# Nanobody variants against 2-oxoacid:ferredoxin oxidoreductase subunit gamma

The target is the gamma subunit of a bacterial 2-oxoacid:ferredoxin oxidoreductase.

Target sequence: MYFDVIMAGFGGQGIQIISQIVVVASINKKLNVTYLPSYGVEKRGGRTNVTIVVSDEEIGSPVVNHPLSVIAMDTIALAKYGPQLTAGGLLIANTSLIPEDSLRLGEVTALGLRCNDEALALGSTKLANMIALGSFVQKLDFLDTGDVEAVLPEVIPDRLKDTIPANIEAIRRGAELARNAVPAV

Starting nanobody, numbered sequentially along the chain: QVQLVESGGGMVQPGGSLRLSCAASGFKLGKYDMSWVRRAPGKGPEWVSYILRVRNMLIYADSVKGRFTISRDNAKNTLYLQMNSLKPEDTALYYCARDDEDDPDIPDYWGQGTQVTVSS

Modelled complex:
């Protein structure tokens, strides 16, 4: 098997946390994983992206030019990485920040999720990354929500571990939204 | 207060080796994702290597994989970069960086850097 994803947005959206959850969960499944963060030494609030490759075979390069999937957390991330998707690829887009008419990218499966709005309904907009994670994992064949929930104690910083129940709830909500979603054209 | 101080740079011939050190103070290095970043003359920053707090996972840029080794000594609160088989294109100012504890999307602290020059 081979799978890849580019997760992208701006600093403070928790992109590295959800990417590391996918990495650790994939390692627990005995898969080969590469993790390539692509941010500079910019201050908080700059552009952030992470590329993950997962395979049951050795991975030659962590660089992906035409990803199978993209999680775009804002309009700039969508504009940059949406056009790079492989035909038939998966787009998870945060429509709290991205206009829904921007999801018309041709030959891709696009799921728009109001990640910030859904997270706020659960108590904090800081849960938006977990909404996106849950929706993404729902579309995977090699991980389920239980796999990613199990690694939260290891990845969530110690001082934030009281937030784990809320993060689990957000993951499950994202997965539910993805199961019920009608893909944008 | 958080400080990162890089050392160990210098001039070396192609094929040589150097070990960079990054002494951390004001925080426990093992509780953070840490990285080495370099800036070659006339170019923007390029990340070189990560060591993640989770599983002590080691990650390298393709250009240095197999030649460089990141490590840390939590008892000395020091991050290391062992650089072997150095090439002229490795010439750069090398920084160590700490990612933010709550949201490790971008570094929140880095040092002034240490210069590595590889020339014949």
């Amino acid at each position: 098997m081979y799978f890849d994803v580019i997760m992208a947005g701006f600093g403070g959206q928790g992109i590295q946390i959800i990417s590391q959850i996918v990495v650790v969960a994939s390692i627990n499944k005995k898969l080969n994983v590469t993790y390539l963060p692509s941010y500079g030494v910019e201050k908080r609030g700059g552009r952030t992206n992470v590329t993950i490759v997962v395979s049951d075979e050795e991975i030659g390069s962590p660089v992906v030019n035409h990803p199978l999937s993209v999680i775009a957390m804002d309009t700039i991330a969508l504009a940059k990485y949406g056009p790079q998707l492989t035909a038939g690829g998966l787009l998870i887009a945060n429509t709290s920040l991205i206009p829904e008419d921007s999801l018309r990218l041709g030959e891709v499966t696009a799921l728009g999720l109001r990640c910030n709005d859904e997270a706020l309904a659960l108590g904090s907009t800081k849960l938006a990354n977990m909404i996106a994670l849950g929706s993404f994992v729902q579309k995977l064949d090699f991980l389920d929500t239980g796999d990613v929930e199990a690694v939260l104690p290891e990845v969530i910083p110690d001082r934030l571990k009281d937030t784990i129940p809320a993060n689990i709830e957000a993951i499950r909500r994202g997965a539910e939204l993805a199961r019920n979603a009608v893909p944008a054209v | 207060q958080v400080q990162l101080v890089e050392s160990g740079g210098g001039m070396v011939q192609p094929g040589g080796s150097l070990r960079l050190s990054c002494a951390a103070s004001g925080f426990k290095l093992g509780k953070y994702d840490m990285s080495w970043v370099r800036r070659a003359p006339g170019k923007g920053p390029e990340w070189v290597s990560y060591i993640l707090r989770v599983r002590n996972m080691l990650i390298y840029a393709d250009s240095v994989k197999g030649r460089f080794t990141i490590s840390r000594d939590n008892a000395k609160n020091t991050l290391y970069l062992q650089m072997n088989s150095l090439k002229p294109e490795d010439t750069a100012l090398y920084y160590c960086a700490r990612d933010d504890e709550d949201d490790p999307d971008i570094p929140d602290y880095w040092g002034q850097g240490t210069q590595v020059t590889v020339s014949s």

All structures and binding effects described here are predicted by computation, not measured in a laboratory.

(1) The first mutant combines R53K in the binder's CDR2 with D99S in CDR3. In the starting design, R53 hydrogen-bonds to the backbone of target V155, and D99 to target Y39. The modelled interaction gets stronger, and this mutant becomes the running best. Both new side chains only graze those partners, while binder I106 gains contact with target G12 and binder V54 loses target V155. The two hydrogen bonds appear dispensable, but neither mutation can be credited alone.

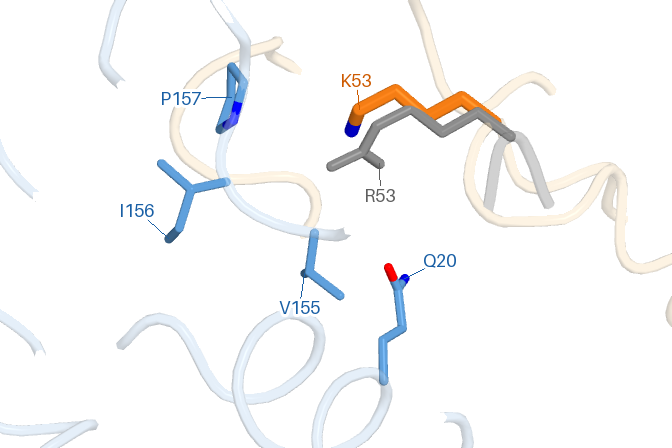
R53K beside target Q20, V155, I156 and P157, with the old side chain in gray, the new one in orange and target residues in blue. Each close-up shows one of several predicted models, with close polar atoms joined by dashes; some don't hold up in repeat predictions, and the text doesn't count them.

(2) L52D puts an aspartate in CDR2 where leucine rests against target Q20 and Y35. The mutant ranks far lower than the running best, which is kept. No reliable bound structure emerges, so the new contacts are unknown. A likely cause is the cost of burying a charge where a nonpolar side chain had covered the target's aromatic ring.

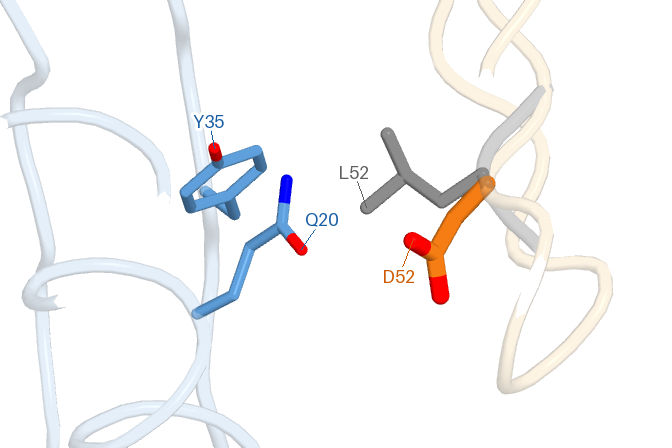
L52D laid onto the earlier design's pose, with target Q20 and Y35.

(3) I59L exchanges a CDR2 isoleucine that lies against target Y35 for its isomer. Predicted binding is essentially unchanged, and I59 stays. Leucine makes the same contact, suggesting that this site needs a nonpolar side chain but is tolerant of where it branches.

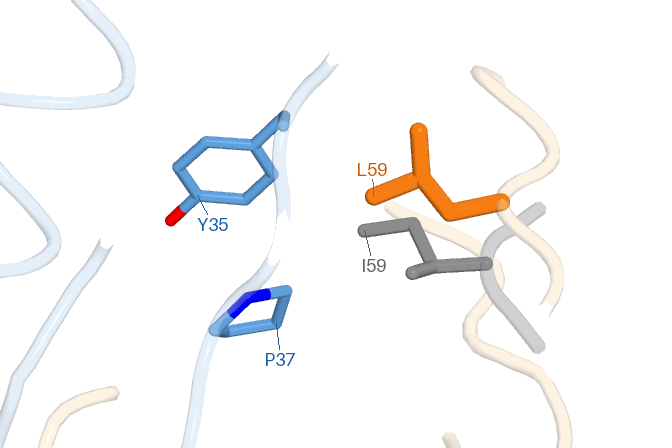
I59L with target Y35 and P37.

(4) V54Y replaces a CDR2 valine that touches target V24 and E154 with an aromatic residue. The mutation is predicted to diminish binding sharply and is dropped. The nanobody can no longer be placed on the target with confidence. Plausibly, the space beside these helical residues is too tight for a tyrosine ring.

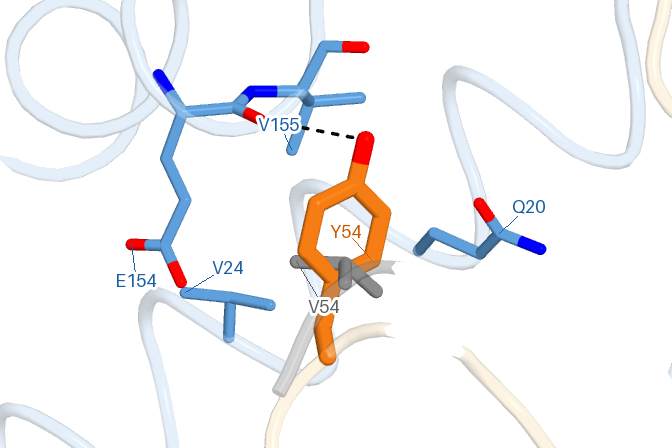
V54Y with target Q20, V24, E154 and V155.

(5) D103N removes the charge from a CDR3 residue that sits against target G12, in a glycine-rich loop. The mutant ranks about level with the running best and is not adopted. Asparagine only brushes G12. Binder D105 gains a hydrogen bond to target T48 and loses one to the G14 backbone, while binder V54 and D102 lose contact with target V24 and L160, respectively. The charge at position 103 seems to contribute little.

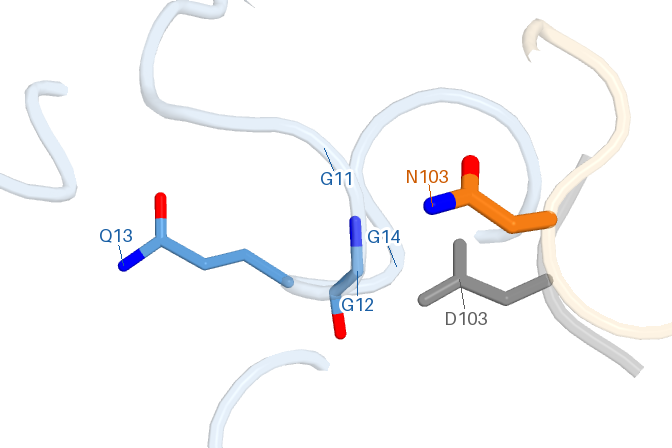
D103N with target G11, G12, Q13 and G14.

(6) Y50H and V54T alter CDR2 together. Y50 hydrogen-bonds to target Q16 and lies against P37 and Y39, while binder V54 touches target V24 and E154. The modelled interaction holds steady, and neither mutation is carried forward. H50 keeps only the Y39 contact, and T54 hydrogen-bonds to target Q20. Elsewhere, binder K31 gains a salt bridge to target D158, binder R55 reaches target V24, and binder I106 leaves target G12. Threonine probably fits because it is close to valine in size, though gains and losses from the two mutations may cancel.

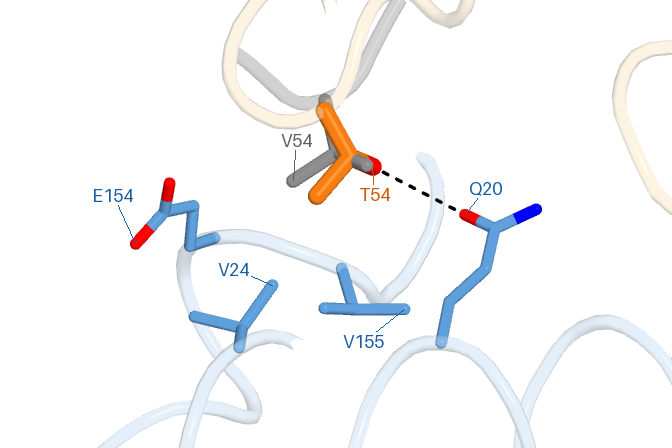
V54T with target Q20, V24, E154 and V155.

(7) K31S shortens a CDR1 lysine that has no consistent target contact in the running best. The ranking hardly moves, so K31 remains. Serine finds no lasting partner either, as expected of a position that lies mostly outside the interface.

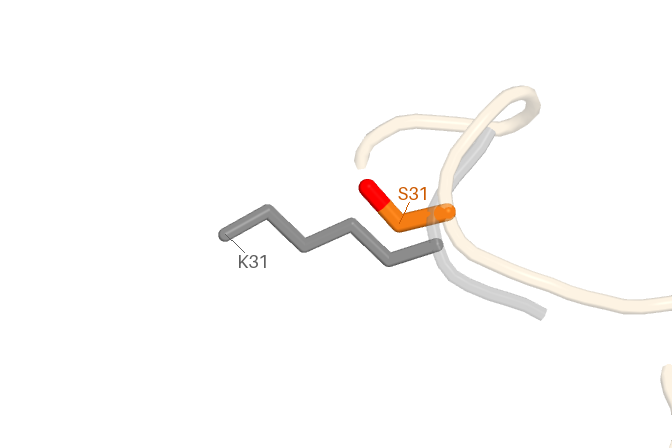
K31S, with no target residue near enough to be drawn.

(8) M57I places a branched side chain in CDR2 where methionine meets target V23. Predicted binding stays about the same, and M57 is retained. Isoleucine makes only glancing contact with target V23 and I27. Binder D102 loses target L160, and binder D105 loses both its packing and its hydrogen bond with target G14. These particular contacts apparently carry little weight.

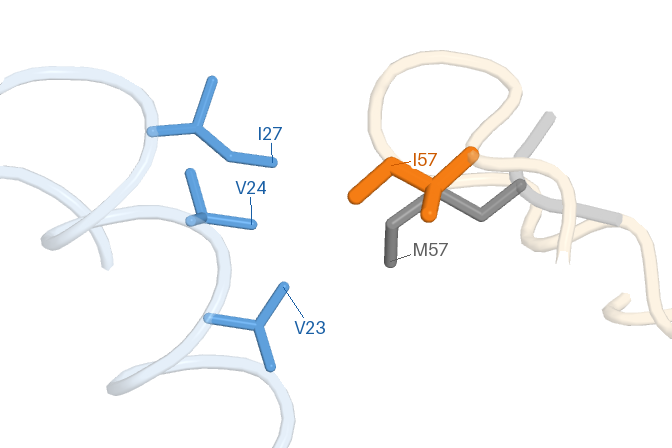
M57I with target V23, V24 and I27.

(9) R55G removes a CDR2 side chain that hydrogen-bonds to target N28 and lies along target E154, forming a salt bridge with it. The modelled interaction gets much weaker, and the running best stands. No dependable pose is found. Losing the link between two helical stretches of the target is the likely cause, although glycine may also loosen the loop.

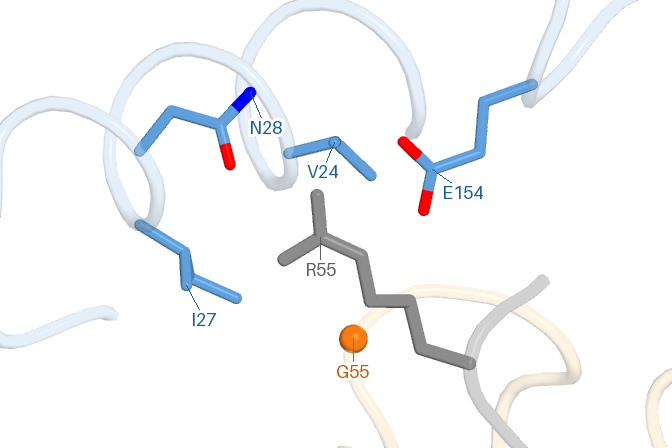
R55G with target V24, I27, N28 and E154.

(10) R55H and D102Q change two charged binder residues. R55 engages target N28 and E154, while D102 in CDR3 forms a salt bridge with target R159 and touches L160. This mutant ranks far lower and is set aside. Its binding geometry is too uncertain to give contacts. Histidine is shorter than arginine and mostly neutral, so the result fits the need for R55 suggested by mutant 9, but D102Q may share the blame.

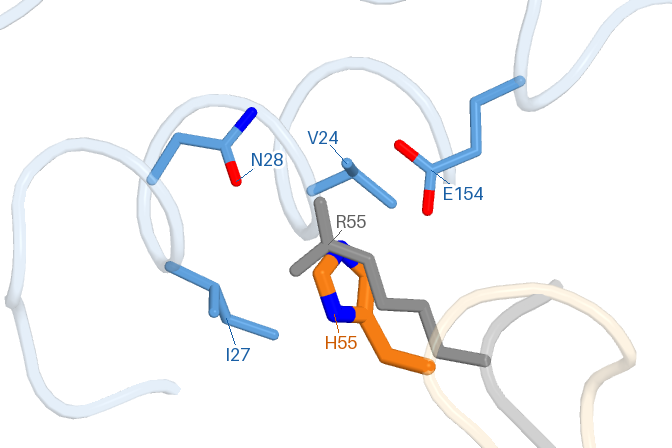
R55H with target V24, I27, N28 and E154.

(11) P107I replaces a CDR3 proline that rests on target Y39. The mutation is predicted to boost binding and joins R53K and D99S in the running best. Isoleucine touches the same tyrosine, so the contacts alone do not explain the gain. It may cover the ring more fully, or removing proline may let the loop settle more comfortably.

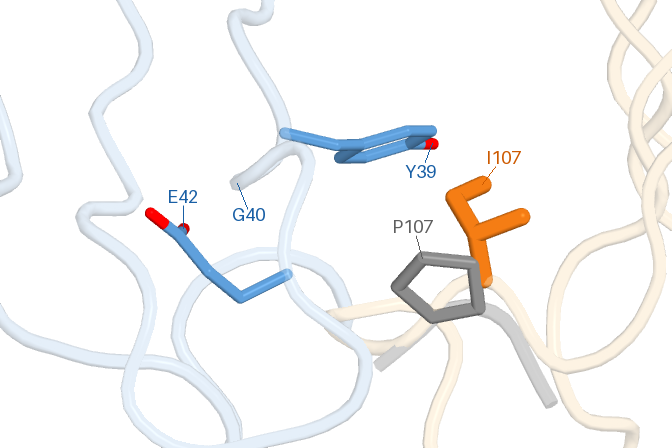
P107I with target Y39, G40 and E42.

(12) V54P introduces proline at the CDR2 position that contacts target V24 and E154. The mutant ranks lower than the new running best, and valine is kept. Proline leans on target Q20 and V155 instead, and binder L52 loses its contact with Q20. Although proline is compact, its constrained backbone probably shifts the loop into a less favorable position.

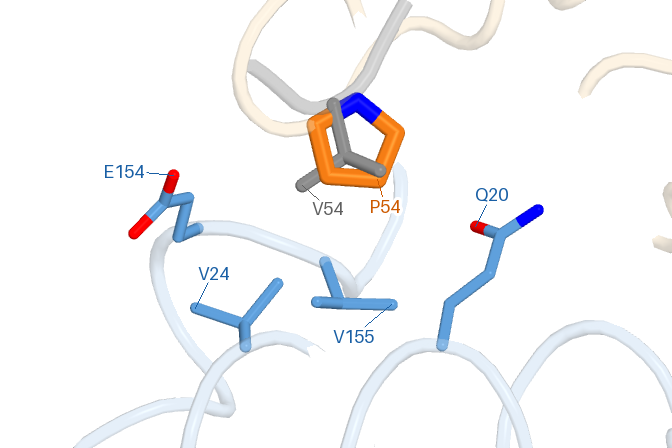
V54P with target Q20, V24, E154 and V155.

(13) M57I is tested again, now alongside I107, in a design where the methionine touches target V23 and I27. The modelled interaction shows no clear change, and the running best is unaltered. Isoleucine keeps only the I27 contact. Together with mutant 8, this suggests that the target's nonpolar helix face accepts either side chain.

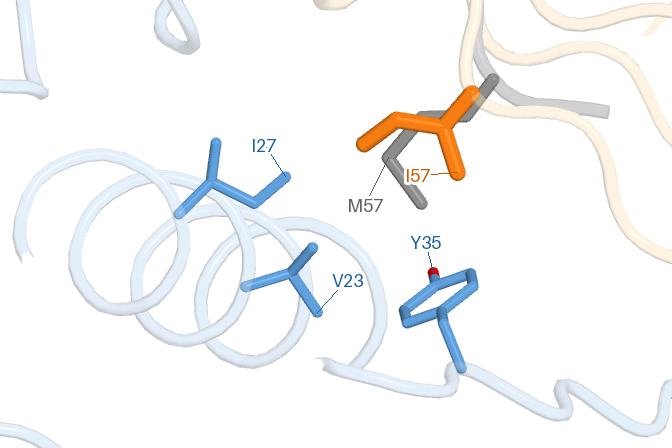
M57I with target V23, I27 and Y35.

(14) D102K reverses the charge of the CDR3 residue that pairs with target R159 and touches L160. The mutant ranks about the same, so D102 stays. Lysine loses the salt bridge but keeps the L160 contact, and binder E101 now meets target P157. The salt bridge may be worth little, perhaps because water competes for it. This also points to R55H as the likelier cause of the drop in mutant 10.

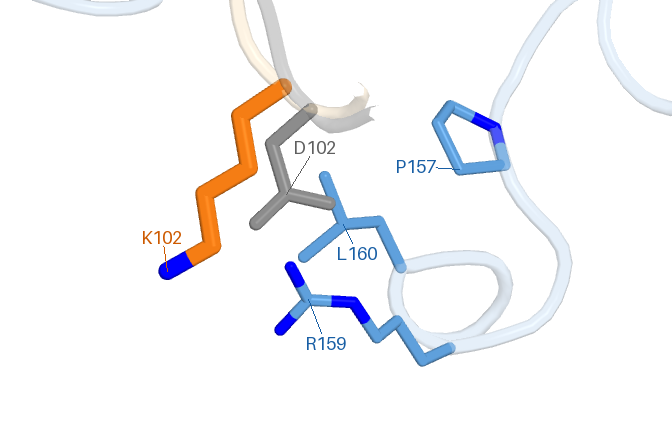
D102K with target P157, R159 and L160.

(15) Y50M replaces the CDR2 tyrosine that, in the running best, lies against target P37 and Y39 and hydrogen-bonds to the P37 backbone. Little changes in predicted binding, and the mutation is not kept. Methionine preserves both packing contacts without the hydrogen bond, implying that nonpolar contact matters more here than the hydroxyl.

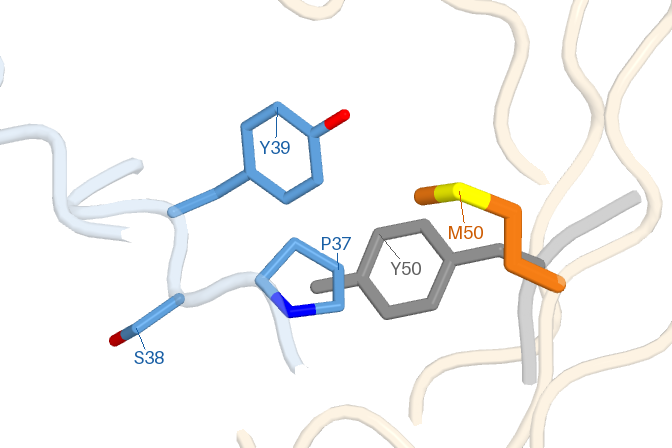
Y50M with target P37, S38 and Y39.

(16) Y50F removes only the hydroxyl that bonds to the backbone of target P37, leaving the ring that contacts P37 and Y39. The modelled interaction gets stronger, making this mutant the running best. Phenylalanine retains both packing contacts, and binder D102 adds packing against target R159. Binder D33 loses its hydrogen bond to target Q20, and binder L52 and V54 lose contact with target Q20 and V24, respectively. A nonpolar ring may fit more snugly than methionine while avoiding the cost of burying a polar group, though the contacts do not establish this.

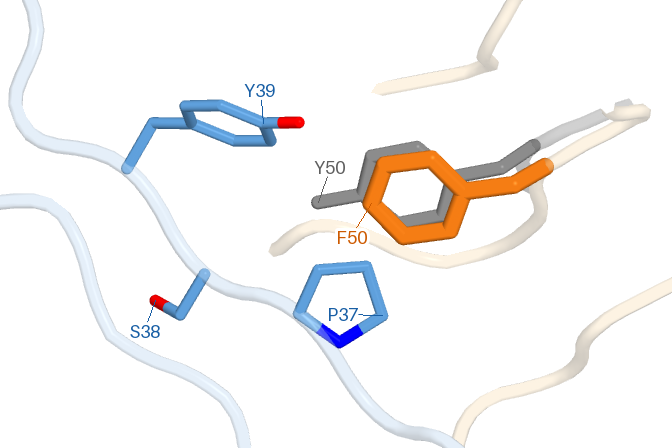
Y50F with target P37, S38 and Y39.

The best design overall is mutant 16, which carries Y50F, R53K, D99S and P107I. It ranks far higher than the starting nanobody, and its interface is predicted with confidence.

Final sequence: QVQLVESGGGMVQPGGSLRLSCAASGFKLGKYDMSWVRRAPGKGPEWVSFILKVRNMLIYADSVKGRFTISRDNAKNTLYLQMNSLKPEDTALYYCARSDEDDPDIIDYWGQGTQVTVSS

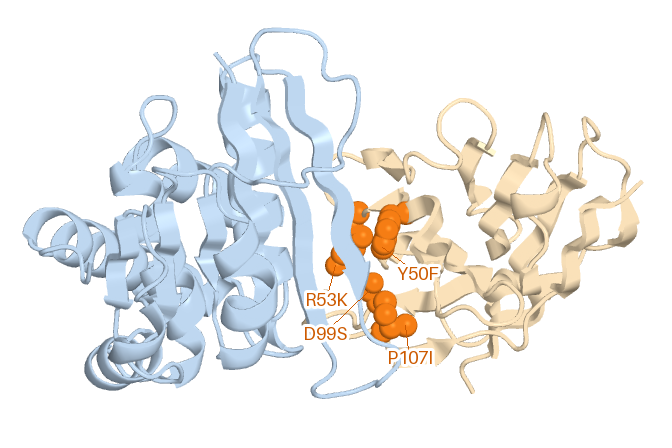
The final complex, with the target in pale blue, the binder in pale orange and the side chains that differ from the start as orange spheres.

Against this target, the predictions favor nonpolar side chains along the strand bearing Y35, P37 and Y39. On the binder, that means phenylalanine at 50, leucine at 52, isoleucine or leucine at 59 and isoleucine at 107. Facing the target's helices, they favor arginine at 55 to engage target N28 and E154, a compact residue such as valine at 54, and methionine or isoleucine at 57.

In the final model, binder D105 hydrogen-bonds to the target backbone from G12 to Q16, with packing from its neighbors P104 and I106. Binder framework residues P45, W47 and D62 extend the interface. None of these six was mutated, so their importance is inferred from structure alone.

Binder positions 31, 102 and 103 tolerate the charge changes tested, and K53 with S99 is favored as a pair. The predictions argue against an acidic residue at 52, a bulky ring or proline at 54, and loss of the long, positively charged side chain at 55.